Biochemist: The target is an HTH hxlR-type domain-containing protein.

Target sequence: MKKPVKSPNSRSKPVKATPAKTKPAATKTHRSLCPINLALEAIGDNWSMLIVRDLMLRGHNSYQGFLRSEEKIATNILADRLVKLEQNGLITKSADPSDKRKFIYALTERGADLAPLLVEMALYGLKYEPLANMAKEVVLDMQKNKQTFAQRLTRNFTPKTKIKPAPKKADLDPVEETLSLF

Starting binder: SKEEQLRRLDGKLDGLIQFLVGGVPVAELLKSDNPDVAEIARQAESMSPAEQFEFFVKLYARLRAEEEELKRQ

Here is the predicted structure of the unmutated complex.
Amino acid sequence: MKKPVKSPNSRSKPVKATPAKTKPAATKTHRSLCPINLALEAIGDNWSMLIVRDLMLRGHNSYQGFLRSEEKIATNILADRLVKLEQNGLITKSADPSDKRKFIYALTERGADLAPLLVEMALYGLKYEPLANMAKEVVLDMQKNKQTFAQRLTRNFTPKTKIKPAPKKADLDPVEETLSLF
Amino acid sequence: SKEEQLRRLDGKLDGLIQFLVGGVPVAELLKSDNPDVAEIARQAESMSPAEQFEFFVKLYARLRAEEEELKRQ
């Protein structure tokens, strides 16, 4: 005699699927509306926060600068992530005044608000990853003065002075963008 | 003025963070748009990598102490 007590399928799959028919959803689709999930959908891949890091901590602002980082992002991934970050309002893209075939990337105010998160990510890695390395004096300062430290990372940007980029649809401008897709 | 001193300290500290946290080499800091950072990089240019690290760590600690003192005033 067996108790069919556990129907394995009774695990709450349910039916909360209450009839979406009561109201049309918004046009955007998200895995959930949890704020943590919404942030992850914008920046939760292996590369987006490293691009943010390069903008804040390395003064890199060009496609070639990002390609030279030691993590060695592939060109197609970098191109995709730069488009994603721009579409999410975290960076801008504008023509390089010194070479019109190239673009300069900059953080927006919304992108600069990632600085506290970047600090917490660094502190987490330093706590748990034995190969992580940073000068002890800087680590202690980051730990004790997280807000001040994060604010300093964004003071070199003046989001309101950044020039709005050219139309997005033509983001595959000239030679450099075509080349960078490879 | 105190505000100008704090602004200059902030810019210098940002440059030191680019080296100490961001891993930006001295050669790249020589090209900084911040003339104070470029000058600090110039002072370190001829040092070995180990000497550069110690130079930047000591300078970081000193400038942070100076910043805290100015904020206390």

All structures and binding changes here are computed predictions, unconfirmed by measurement. How does Val57→Trp in the binder fare?

Structural biologist: Predicted affinity is lower. Val57, on helix 4, rests against target Glu137. Tryptophan also reaches target Val138, but the binder shifts and its Ile17 loses contact with target Phe149 and Arg152. Accommodating the ring seems to cost packing elsewhere, so the parent sequence stays.

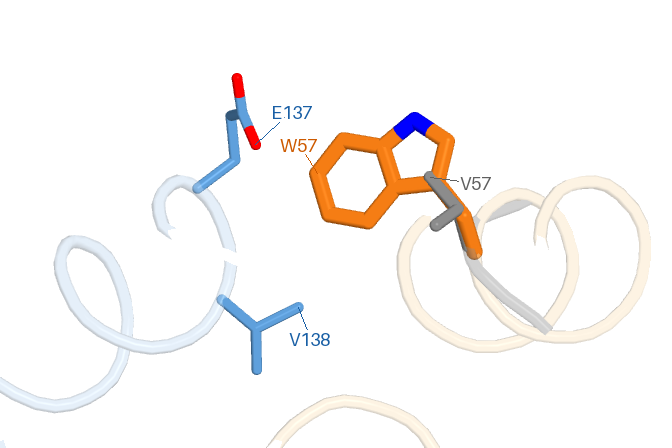
Val57→Trp with the old binder overlaid on the new pose, showing the old side chain in gray, the new in orange, and target Glu137 and Val138 in blue. Only one of the repeated predictions is pictured each time, with dashes for its possible hydrogen bonds; only those that persist from model to model count as bonds in the text.

Biochemist: What about Asp14→Ser, on helix 1?

Structural biologist: This candidate outperforms the parent sequence in silico. Aspartate hydrogen-bonds to target Asn156. Serine keeps a link there through a backbone hydrogen bond, bonds to the backbone of target Arg152, and lies against that residue and Arg155. The smaller side chain may fit more closely, although binder Gln18 and Glu28 lose their respective contacts with target Leu57 and His60. Ser14 is carried forward.

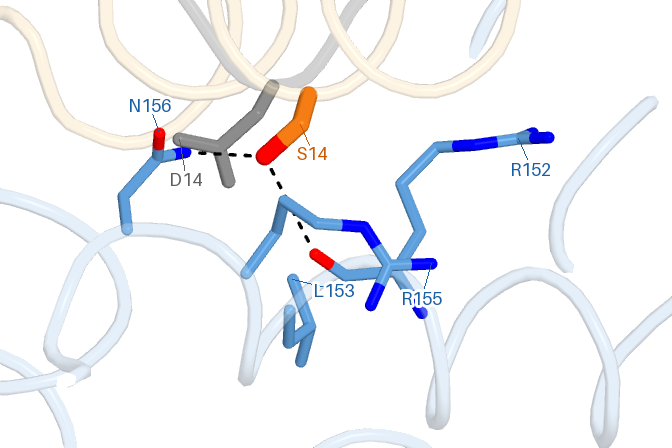
Asp14→Ser beside target Arg152, Leu153, Arg155 and Asn156.

Biochemist: And Lys71→Arg, near the end of helix 4?

Structural biologist: Computed binding is about the same. Lysine only grazes target Thr148, while arginine sits near the like charge of target Arg152. Neither appears to offer much, and Lys71 stays.

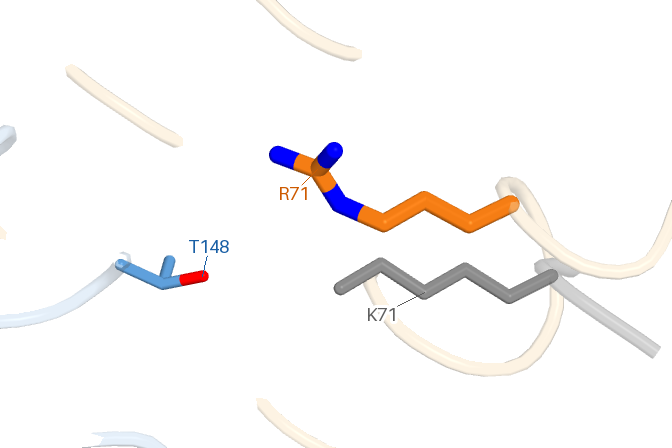
Lys71→Arg beside target Thr148.

Biochemist: What does Phe53→Trp do?

Structural biologist: It leaves predicted affinity essentially unchanged. The larger ring turns a glancing contact between helix 4 and target Ala135 into a fuller one, apparently too little to matter. The edit is not kept.

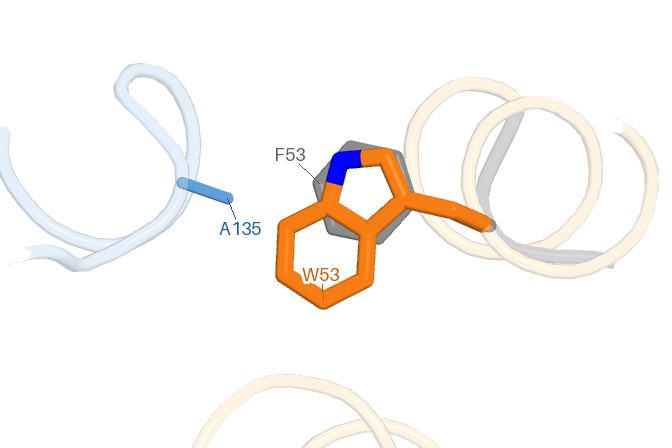
Phe53→Trp beside target Ala135.

Biochemist: How does Val57→Phe compare with the parent sequence?

Structural biologist: It underperforms by a wide margin in silico. Phenylalanine touches target Glu137 as valine does, but the binder shifts. Both aromatic edits here disturb the pose, suggesting that compact Val57, which stays, fits better. The contacts don't explain why phenylalanine costs more than tryptophan.

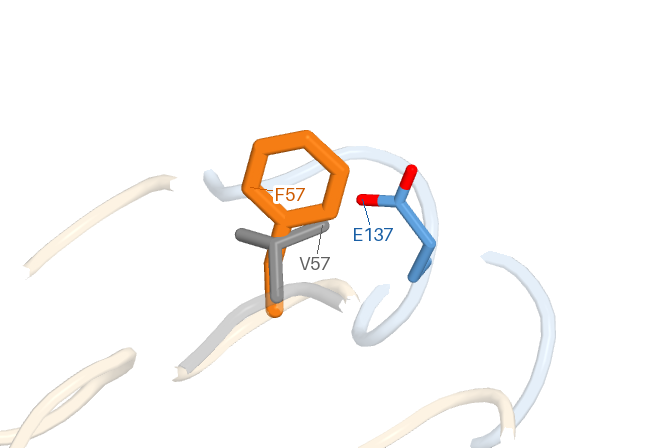
Val57→Phe near target Glu137, with the old binder overlaid on the new pose.

Biochemist: What happens with Leu13→Lys, on helix 1?

Structural biologist: Computed binding goes down. Leucine lies against target Arg152. Lysine keeps that contact and forms a salt bridge with target Asp141, but brings positive charge close to Arg152. As the pose shifts, binder Arg64 trades its bridge to target Asp141 for one to Glu137, and binder Glu67 loses its bridge to Arg152. The new charge probably disrupts more than it adds, so Leu13 remains.

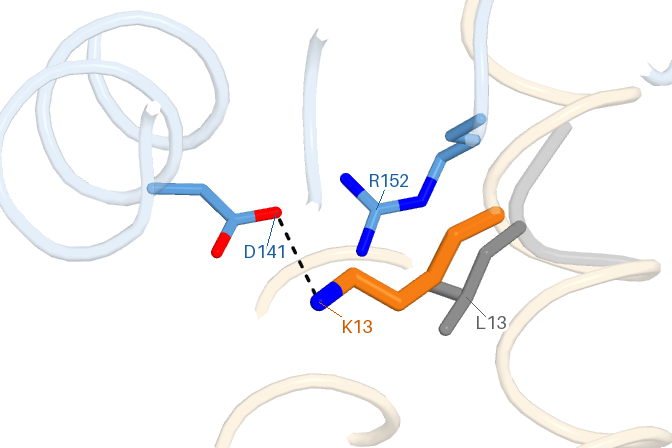
Leu13→Lys beside target Asp141 and Arg152.

Biochemist: And Pro25→Thr?

Structural biologist: Predicted affinity holds steady. Neither residue makes a lasting target contact from this binder loop, which may explain the indifference. Pro25 stays.

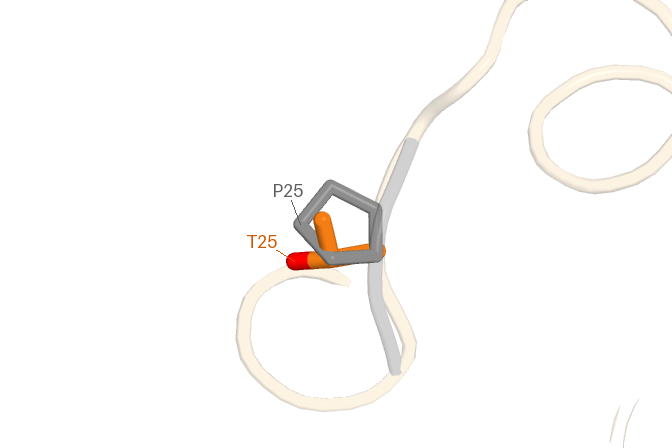
Pro25→Thr with the old binder overlaid on the new pose and no target residue close enough to draw.

Biochemist: What comes of Val21→Arg?

Structural biologist: That edit is expected to reduce affinity sharply. Val21, on helix 1, nestles against target Leu57 and Met134, both nonpolar. With arginine, the binder cannot be placed reliably, so its contacts are unknown. A long, charged side chain plausibly suits this greasy patch poorly, and valine is retained.

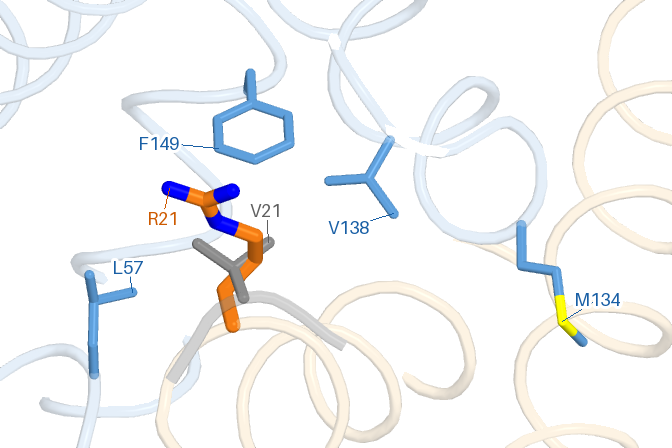
Val21→Arg among target Leu57, Met134, Val138 and Phe149.

Biochemist: How about Asp33→Leu?

Structural biologist: The candidate is level with the parent sequence in silico. This binder loop position has no persistent target contact, whether charged or nonpolar, and the edit is left behind.

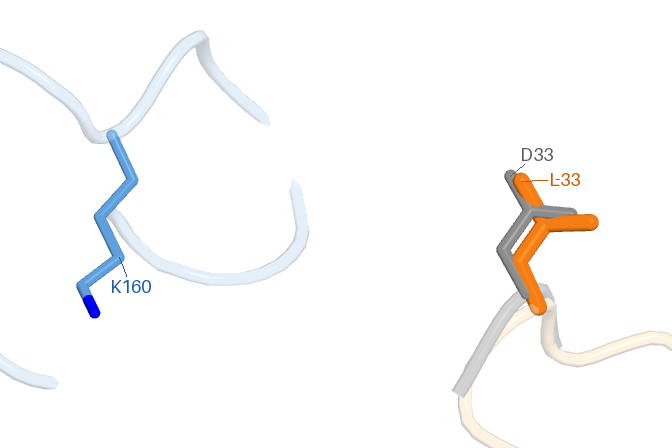
Asp33→Leu with target Lys160.

Biochemist: What does Asp10→Asn do on helix 1?

Structural biologist: Computed binding hardly changes. Aspartate forms salt bridges with target Arg152 and Arg155, whereas asparagine hydrogen-bonds to Arg152 in a shifted pose. A small polar group may therefore be enough here, even without charge. Asp10 stays.

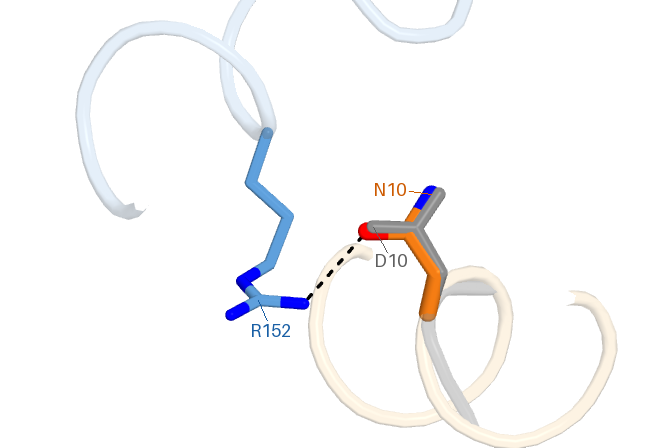
Asp10→Asn near target Arg152, with the old binder overlaid on the new pose.

Biochemist: And Asp10→Tyr?

Structural biologist: Predicted affinity is much lower. Aspartate sits against the target arginines, but no dependable arrangement emerges with tyrosine. Since neutral asparagine is tolerated, the bulky ring is a likelier cause than the missing charge. The edit is dropped.

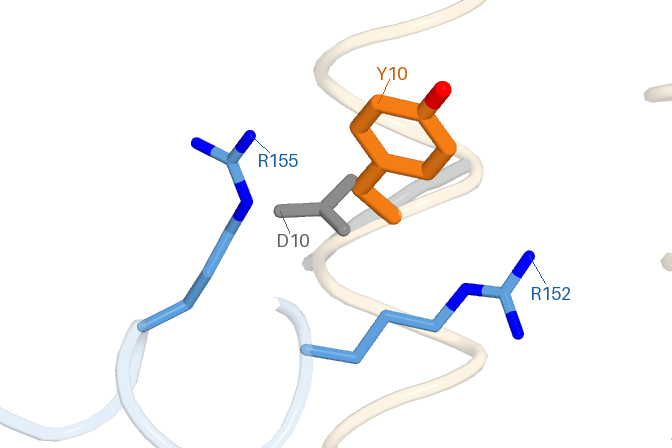
Asp10→Tyr beside target Arg152 and Arg155.

Biochemist: What about Ala61→Val, on helix 4?

Structural biologist: This edit is expected to enhance affinity. Alanine has no consistent target contact, while valine reaches target Glu137, perhaps meeting the nonpolar stretch of its side chain. The pose shifts and binder Ser14 loses its hydrogen bond to the backbone of target Arg152, but the added packing seems to outweigh that. Val61 joins Ser14 in the parent sequence.

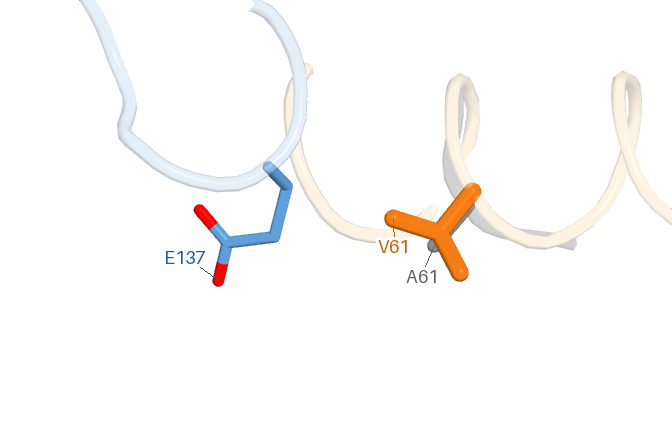
Ala61→Val beside target Glu137.

Biochemist: How does Glu67→Gln fare on that helix?

Structural biologist: Computed binding goes down steeply. The salt bridge to target Arg152 becomes a hydrogen bond, and although binder Ser14 regains its bond to that residue's backbone, this does not compensate. Glutamine is nearly the same shape as glutamate, so the charge probably matters here, unlike at binder position 10. Glu67 is retained.

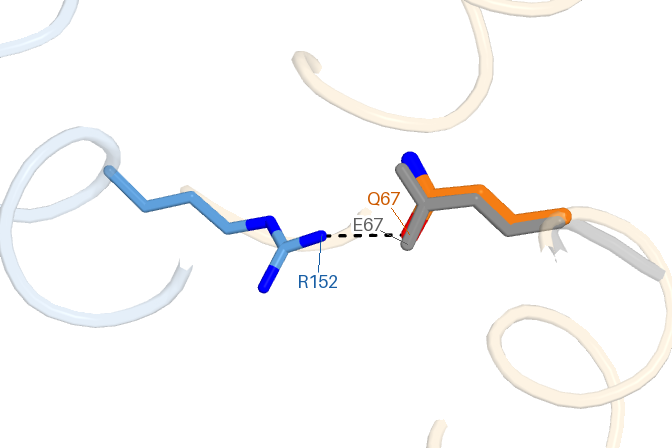
Glu67→Gln near target Arg152, with the old binder overlaid on the new pose.

Biochemist: And Ile17→Met, on helix 1?

Structural biologist: No real change in affinity is expected. Isoleucine lies against target Phe149 and Arg152, and methionine extends to Leu153 as well. The cost of ordering a more flexible side chain may offset the added contact. Ile17 stays.

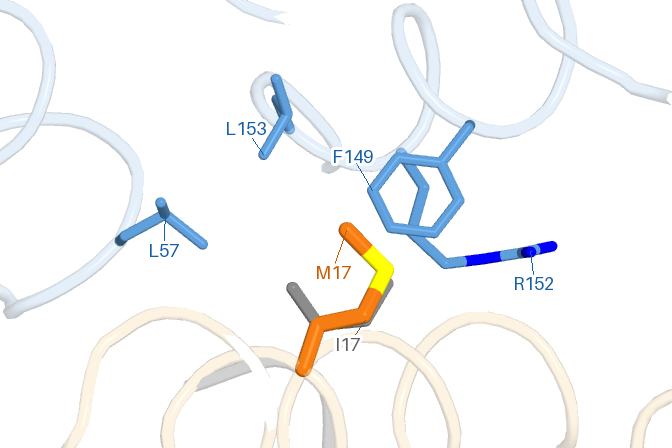
Ile17→Met among target Leu57, Phe149, Arg152 and Leu153.

Biochemist: What happens with Val61→Tyr?

Structural biologist: The candidate greatly underperforms in silico. Valine sits against target Glu137, whereas tyrosine only brushes it. Alanine seems too short for this spot and tyrosine the wrong shape, so Val61 remains.

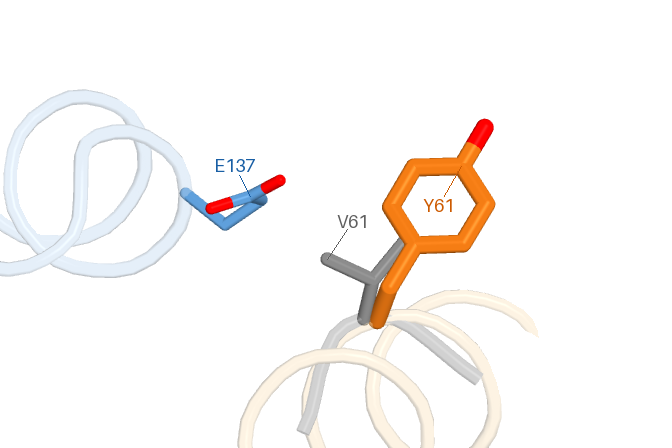
Val61→Tyr beside target Glu137.

Biochemist: What about its neighbour, with Tyr60→Lys?

Structural biologist: Predicted affinity is far lower. Tyrosine leans on target Val138 and Asp141 and hydrogen-bonds to the latter. Lysine could in principle pair with Asp141, but the modelled complex is too uncertain to read. The ring and its hydroxyl probably supply a fit that charge alone cannot replace, and Tyr60 stays.

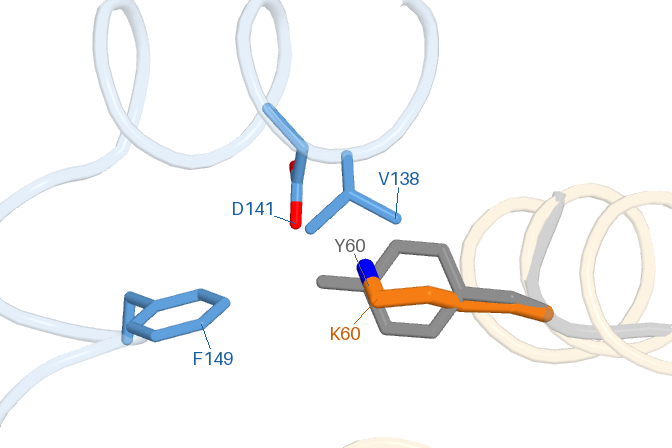
Tyr60→Lys near target Val138, Asp141 and Phe149, with the candidate overlaid on the earlier pose.

Biochemist: How does Arg7→Asp fare?

Structural biologist: Computed binding goes up. Arg7, early in helix 1, has no stable target partner. In a shifted pose, aspartate makes a salt bridge and a backbone hydrogen bond with target Arg155. Reversing the charge likely suits this basic stretch of the target, and Asp7 is kept.

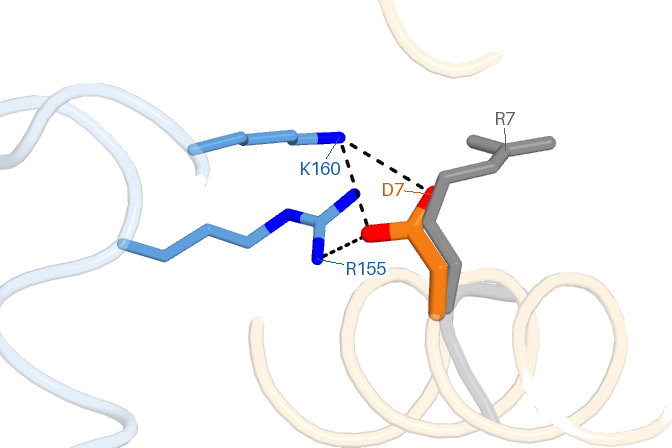
Arg7→Asp near target Arg155 and Lys160, with the old binder overlaid on the new pose.

Biochemist: Which candidate is best overall?

Structural biologist: The one combining Arg7→Asp, Asp14→Ser and Ala61→Val. Its predicted affinity is much higher than the starting binder's, and its interface is modelled with confidence.

Its sequence: SKEEQLDRLDGKLSGLIQFLVGGVPVAELLKSDNPDVAEIARQAESMSPAEQFEFFVKLYVRLRAEEEELKRQ

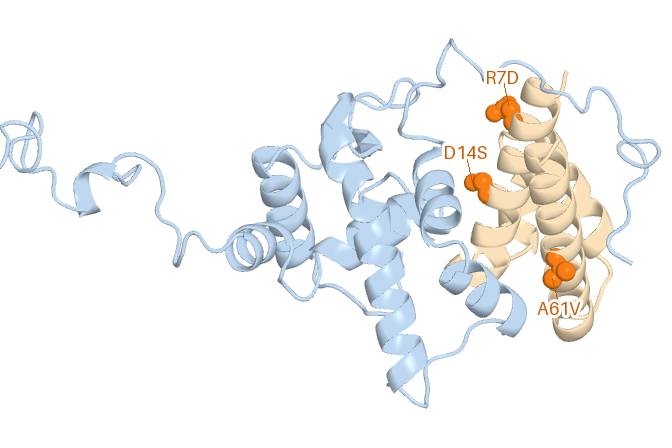
The whole final complex, with the target in pale blue, the binder in pale orange, and binder Asp7, Ser14 and Val61 as orange spheres.

Biochemist: So what does this target want from a binder?

Structural biologist: The predictions favor an interface carried mainly by binder helices 1 and 4, with acidic side chains facing the target's arginines: Glu67 toward Arg152 and Asp7 toward Arg155. Binder position 10 accepts aspartate or asparagine. Serine is preferred to aspartate at 14, though its contacts do not persist in the final complex.

They also favor modest nonpolar side chains, with binder Val21 against target Leu57 and Met134, binder Val57 and Val61 against target Glu137, and binder Leu13 against target Arg152. Either isoleucine or methionine at binder position 17 covers target Phe149, while binder Tyr60 brings its ring and hydroxyl to target Val138 and Asp141.

On the binder, the predictions argue against aromatic rings at 10, 57 and 61, positive charges at 13, 21 and 60, and neutralizing 67. The edits at 25, 33, 53 and 71 make little computed difference.